User: What chemical problem does a binder face on FlgB, the flagellar basal body rod protein of Gammaproteobacteria?

Expert: It has to cover a mostly helical surface where leucines lie beside acidic and basic side chains. Burying the leucines sheds water favorably, but burying a charge is costly unless it finds a partner. The structures and effects described here are all computed, not measured.

User: These are the starting sequences.

FlgB target: MIEDIGGITSKLVSLALDVASQRQQVIANNIANAQTANFAPQRVRFETLLDDVLTHSVQPNDEEPMAERLGRIRERLQAGELIEASGDNEVKLDLEMARLAENVLRYRALLEGMSKRGSVIKLAITEGK

Minibinder, 63 residues: DDDDEIFKIRIILIFLKGIEVAFSDPEKARELIEEMEKLIESSDNPDIRENFEERVEILRGMI

Predicted complex (target, then binder):
Amino acid sequence: MIEDIGGITSKLVSLALDVASQRQQVIANNIANAQTANFAPQRVRFETLLDDVLTHSVQPNDEEPMAERLGRIRERLQAGELIEASGDNEVKLDLEMARLAENVLRYRALLEGMSKRGSVIKLAITEGK
Amino acid sequence: DDDDEIFKIRIILIFLKGIEVAFSDPEKARELIEEMEKLIESSDNPDIRENFEERVEILRGMI
Repeated sequence: MIEDIGGITSKLVSLALDVASQRQQVIANNIANAQTANFAPQRVRFETLLDDVLTHSVQPNDEEPMAERLGRIRERLQAGELIEASGDNEVKLDLEMARLAENVLRYRALLEGMSKRGSVIKLAITEGK
Repeated sequence: DDDDEIFKIRIILIFLKGIEVAFSDPEKARELIEEMEKLIESSDNPDIRENFEERVEILRGMI
């Protein structure tokens, strides 16, 4: 796989995009259940994983390559294992709507922050406005 | 070059963290911007300077 040279940075941004996409779905589900009795809102927890990966990159004295670590995180994401109870006992619709809007902006920033080739992706997103 | 790749990974992770906390903790995001700027300035690699200065501005524009 010669085209994978230096691909860890792209894999990191791609993972963050996938997390933002799943977060969008989770927020939408919270909103859809705002009037459901006893529904506890959920969230996607990513910041702790970023902290762990960042710590690993500063002190990379372990046996695990970063690509394998990111692959395991992606598997957990796809299995829904990053989804957890938010800690709130009810859906606060205004807050969920604000989080939805913030997550759209986060997604756009991630797309724009991809390498020099991100201009093709930005064009597609801009046209979808 | 492995040293350059590790350096790029670190800057990207700080960028991702900054985006993650931009709305909940903009002061932390500002600290992360400063950390990115120091790392970029410390590099002699023009690809790092060119590629990552844009990311700093993206994050700065969010806060």

How do they fit together?

Expert: The binder's first helix makes most of the contacts, helped by its third. Each mutant is built on and compared with the current lead, initially this starting design.

User: In which direction does E20L+E50D push predicted binding?

Expert: Sharply downward. The binder's Glu20 forms salt bridges with target Arg23 and Arg106, which leucine cannot do, while its Glu50 has no steady contact. The mutant has no reliable placement, plausibly because those arginines lose their partner.

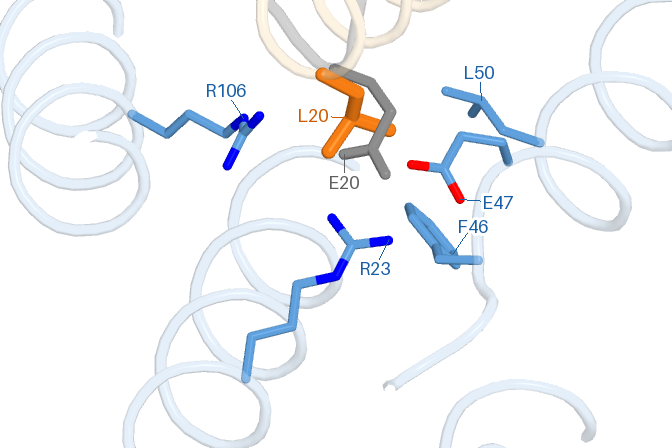
E20L near target Arg23 and Arg106, with the old side chain gray, the new one orange and target residues blue. Dashes in these pictures mark polar contacts in a single prediction; some don't hold up in repeat predictions, and the text doesn't count them.

User: Which way does the modelled affinity move with E20Q+V21R?

Expert: Downward. The binder's Gln20 hydrogen-bonds to target Arg23, but both salt bridges go. Binder position 21 swaps packing on target Glu47 for a salt bridge to Asp51, and contacts with target Ala109 and Gly113 disappear. The new charge pair seemingly cannot cover the losses.

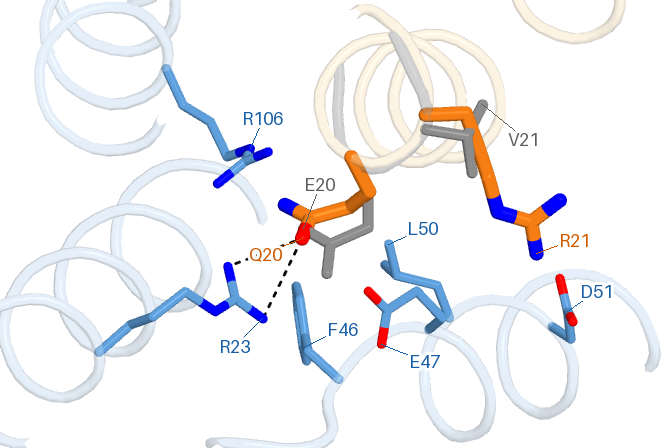
E20Q+V21R with target Arg23, Glu47, Asp51 and Arg106.

User: With E20Q+I58M, is binding tightened or loosened?

Expert: Greatly loosened, by the look of the prediction, with no dependable pose. Besides neutralizing Glu20, this replaces the binder's Ile58, which rests on target Ala109 and Glu112. Flexible methionine may fit there less well, but the two effects cannot be separated.

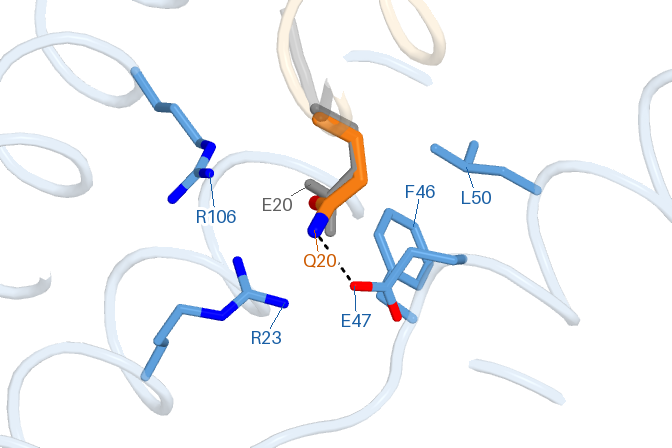
E20Q with target Arg23, Phe46 and Arg106.

User: I'm tempted to drop E20R+E54D from the panel. Would that mean missing a better binder?

Expert: No, drop it; predicted binding falls steeply, and the pose is uncertain. The binder's Glu54 has no steady contact to lose, whereas Arg20 would bring positive charge toward two target arginines. Repulsion is a likely contributor.

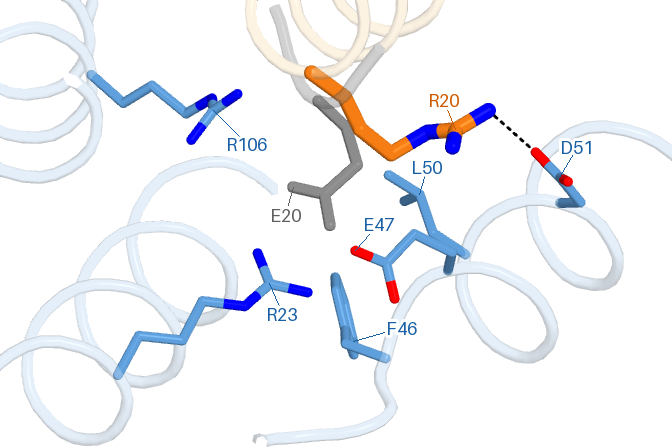
E20R with target Arg23, Glu47 and Arg106.

User: Explain whether F23Q+E50D gains or loses affinity against the current lead.

Expert: It is predicted to lose a great deal. The binder's Phe23 lies against target Glu102 and Leu105, but Gln23 touches only Glu102, and Asp50 makes no steady contact. Although binder Met62 picks up target Leu105 and Arg106, that apparently does not replace the ring's broad nonpolar face.

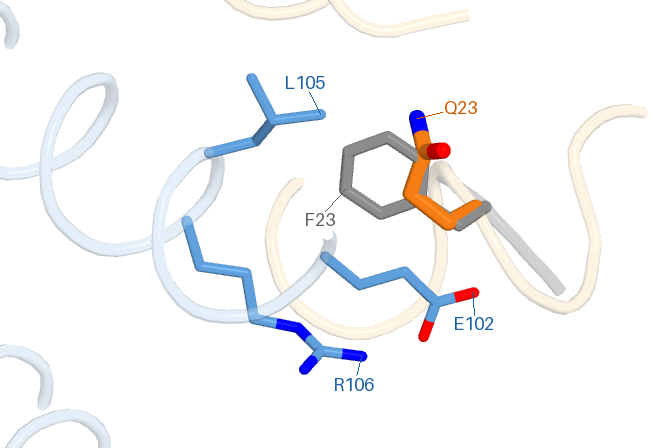
F23Q with target Glu102, Leu105 and Arg106.

User: Which better describes K17R+F23K: a stronger binder than the current lead, or a weaker one?

Expert: A much weaker one, as modelled, without a trustworthy pose. Arginine preserves the charge with which binder Lys17 pairs with target Glu47 and Asp51. I therefore suspect the other mutation more, since it trades the ring beside target Leu105 for a charged chain.

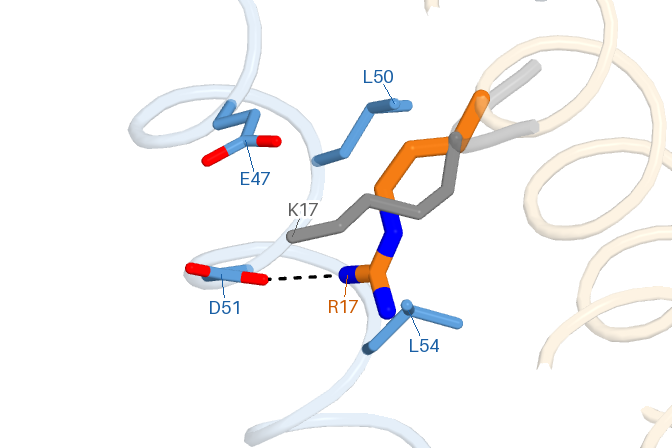
K17R with target Glu47, Leu50 and Asp51.

User: In which direction does L13Y+L16W push binding?

Expert: Far downward in the prediction, and no clear arrangement emerges. The binder's Leu13 nestles against target Leu12, Val53 and Leu54, and its Leu16 against target Leu12, Ala16 and Leu50. Two large aromatics probably overfill this nonpolar patch.

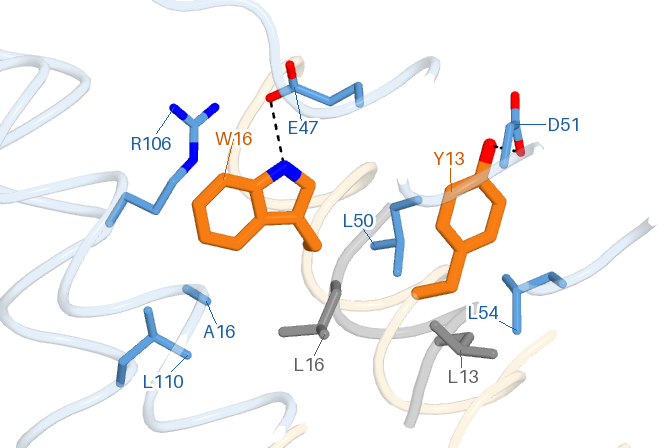
L13Y+L16W with target Ala16, Leu50 and Leu54.

User: Where does the computed affinity move with E5L+E50F?

Expert: Steeply downward, with no convincing pose. The binder's Glu5 only grazes target Ile8 and Thr9, and its Glu50 has no lasting contact, so the contacts do not explain this. Making surface charges greasy might disturb the binder itself.

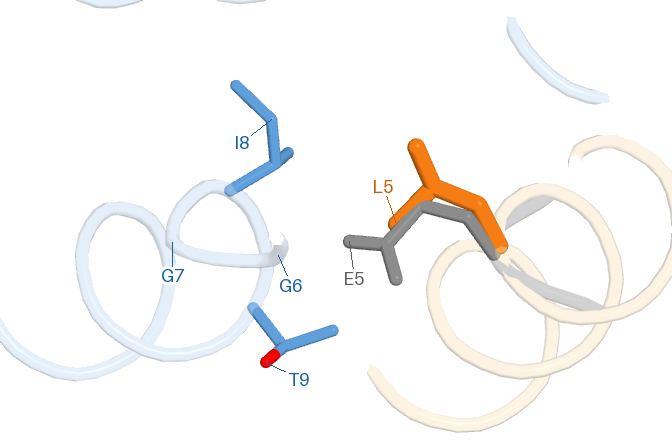
E5L overlaid on the earlier design's pose, near target Ile8 and Thr9.

User: Does E20H+E54D tighten or loosen binding?

Expert: It is predicted to loosen it greatly. The binder's His20 keeps a backbone hydrogen bond with target Arg106 and bonds to Glu47, but loses both salt bridges and the packing on target Phe46 and Leu50. Binder Asp54 gains a salt bridge to target Lys116, apparently too little compensation.

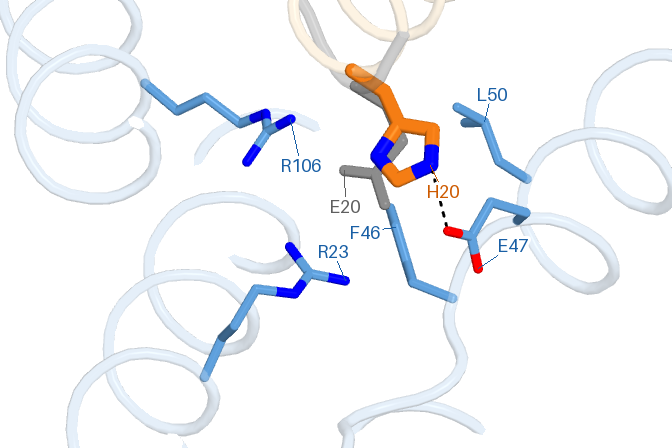
E20H with target Arg23, Glu47 and Arg106.

User: I'm tempted to drop I12V+I19V. Would I miss a better binder?

Expert: Yes, keep it; it is predicted to bind better and becomes the current lead. Each mutation removes one carbon from a branched side chain. Binder Val12 still touches target Thr9 and Leu12, while Val19 retains target Arg106 and Leu110 but lets go of Ala109. Smaller residues may seat the helix more comfortably, though the contacts show no clear cause and neither mutation can take sole credit.

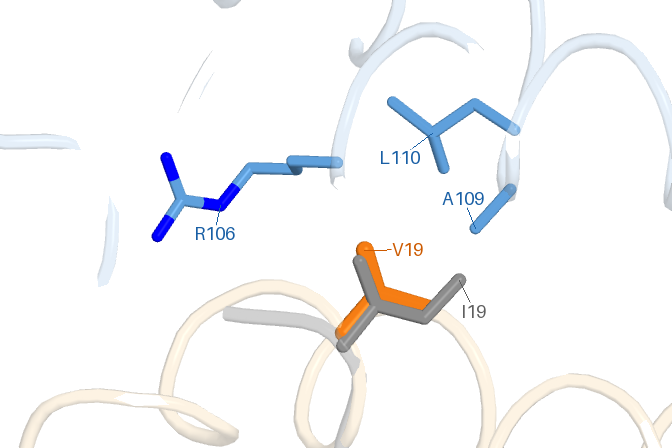
I19V with target Arg106, Ala109 and Leu110.

User: Does R10Y+F23L gain or lose affinity against this new lead?

Expert: It loses heavily in the prediction and finds no reliable placement. The binder's Arg10 only brushes target Leu54, Ser57 and Val58. Leucine keeps binder position 23 nonpolar, so the ring's size or flatness may matter, although Tyr10 could also be responsible.

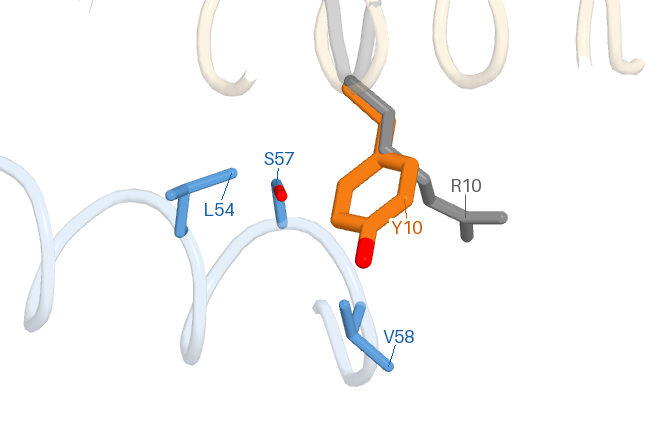
R10Y overlaid on the earlier design's pose, near target Leu54, Ser57 and Val58.

User: Is D2G+F23K a stronger binder or a weaker one?

Expert: A far weaker one, as computed, and it sits differently on the target. Binder position 2 has no steady contact before or after, while Lys23 keeps none of the ring's contacts. This again suggests that Phe23 helps fix the binder in place.

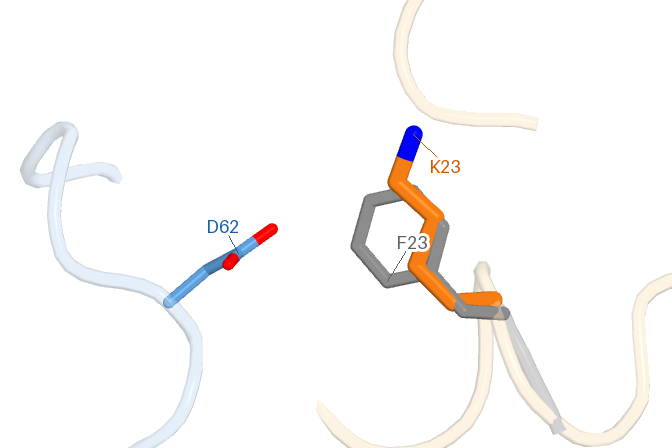
F23K near target Asp62, with the old binder overlaid on the new pose.

User: Which way does L13M+E54G push binding?

Expert: Downward, the prediction says. Binder Met13 touches the same target residues as the leucine, Leu12, Val53 and Leu54, and Gly54 gives up only a faint contact with target Lys116. The contacts explain little, but glycine may destabilize the binder's third helix.

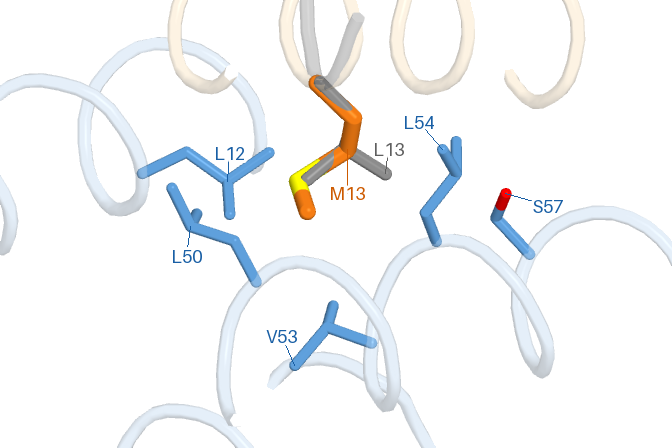
L13M with target Leu12, Val53 and Leu54.

User: Which direction does the modelled affinity move with K17M+E20D?

Expert: Far downward. Binder Met17 exchanges the lead's salt bridge to target Asp51 for packing on target Leu50 and Leu54. Asp20 still pairs with target Arg23, but loses its packing on Phe46, Glu47 and Leu50 and puts its charge close to that of Glu47. The shorter acid may be poorly positioned.

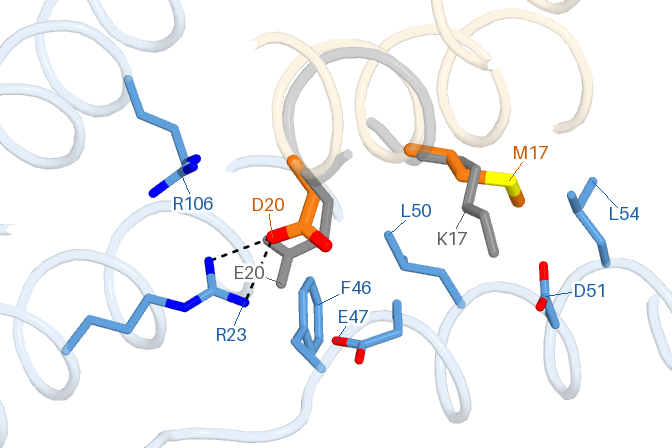
K17M+E20D with target Arg23, Glu47, Leu50 and Asp51.

User: With L13M+E20N, is binding tightened or loosened?

Expert: Much loosened, judging by the model. Binder Met13 adds a contact with target Leu50. Asn20 hydrogen-bonds to target Arg23 and Glu47, but has no salt bridge and misses Phe46 and Leu50. It probably lacks both the charge and the reach needed.

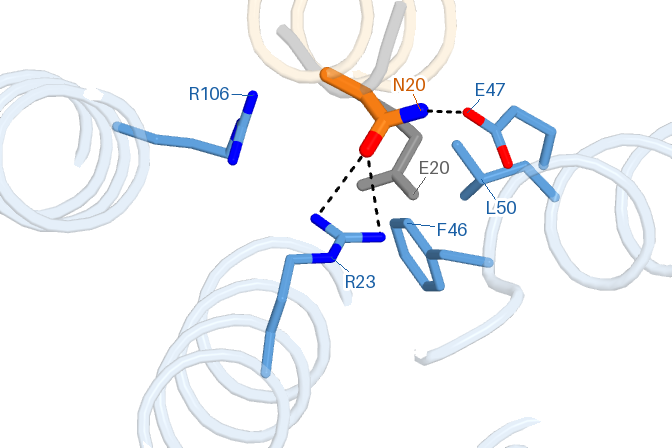
E20N with target Arg23, Phe46, Glu47 and Leu50.

User: I'm tempted to drop R10L+E20D. Would that cost me a better binder?

Expert: No; expected binding declines sharply, and the pose is unresolved. The binder loses Arg10's charge at the interface edge, near target Val58, and shortens the acid facing target Arg23. Either could contribute.

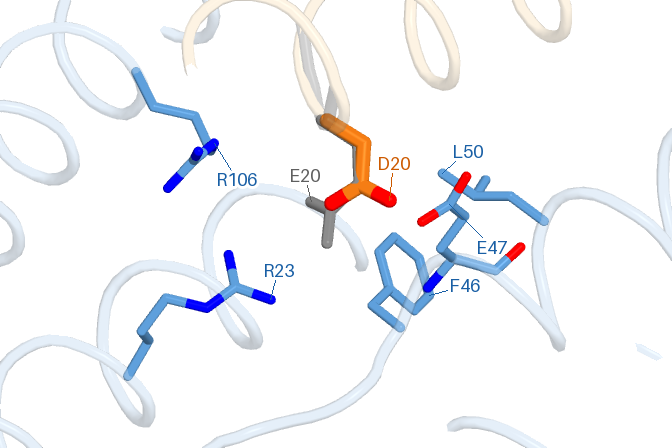
E20D overlaid on the earlier design's pose, near target Arg23, Glu47 and Arg106.

User: Explain whether E20D+E54R gains or loses affinity.

Expert: It loses predicted affinity. Binder Asp20 holds target Arg23 and Leu50, but misses Phe46 and again sits near the like charge of Glu47. Binder Arg54 makes no steady contact. Keeping a negative charge at position 20 does not seem sufficient.

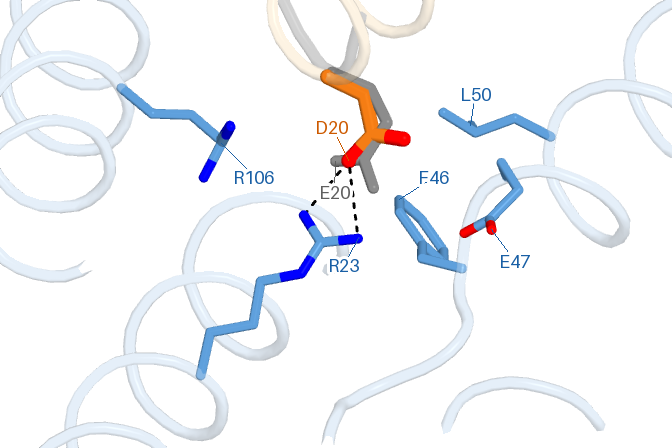
E20D with target Arg23, Phe46, Glu47 and Leu50.

User: Which better describes I6R+K17L: stronger than the current lead, or weaker?

Expert: Stronger, as predicted, so both mutations are carried forward. Binder Ile6 only skims target Ser57 and Pro60, and Arg6 has no steady contact. Binder Leu17 gives up the salt bridge to target Asp51 but packs on Glu47, Leu50 and Asp51, while Lys28, on the binder's second helix, now pairs with target Glu47. The binder may thus gain nonpolar packing while still serving the acidic patch, though neither mutation is tested alone.

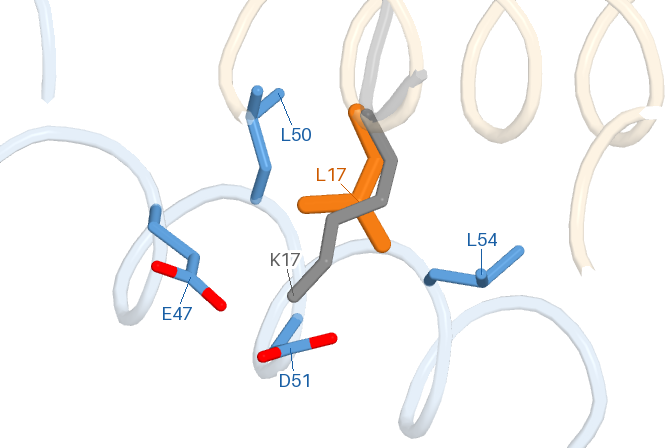
K17L with target Glu47, Leu50 and Asp51.

User: Which design comes out best overall?

Expert: That mutant, which carries I6R+I12V+K17L+I19V. It has a confidently modelled interface and is predicted to bind better than the starting design.

Final sequence: DDDDERFKIRIVLIFLLGVEVAFSDPEKARELIEEMEKLIESSDNPDIRENFEERVEILRGMI

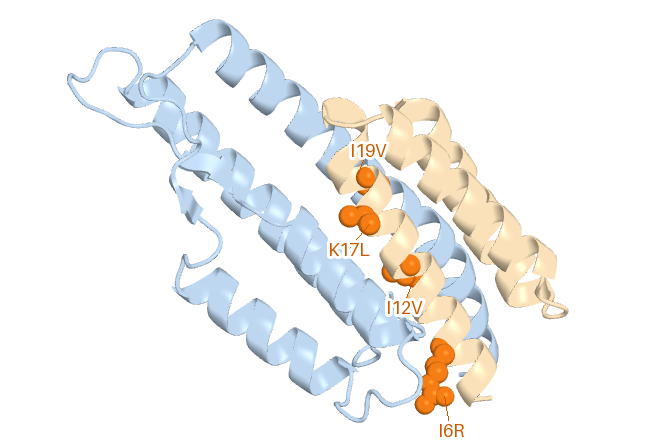
The final complex, with the target pale blue, the binder pale orange and the side chains that differ from the start as orange spheres.

User: So what does this target want from a binder?

Expert: The predictions favor a helix with an aliphatic face and one well-placed acid. Binder Leu13 and Leu16 cover the patch around target Leu12, Leu50 and Leu54. Glu20 has the charge to pair with target Arg23 and Arg106 and the length to pack on Phe46 and Leu50, while Phe23 lays its ring on target Glu102 and Leu105. Every mutant that changes Glu20 or Phe23 fares worse, though each carries a second mutation.

Around that core, the predictions favor valines at binder positions 12 and 19, and leucine at 17 alongside Arg6, with Lys28 meeting target Glu47 and Asp51. On the third helix, Ile58 and Met62 cover target Ala109. They argue against paired bulky aromatics at binder positions 13 and 16, a shorter, neutral or positive side chain at 20, and loss of the ring at 23.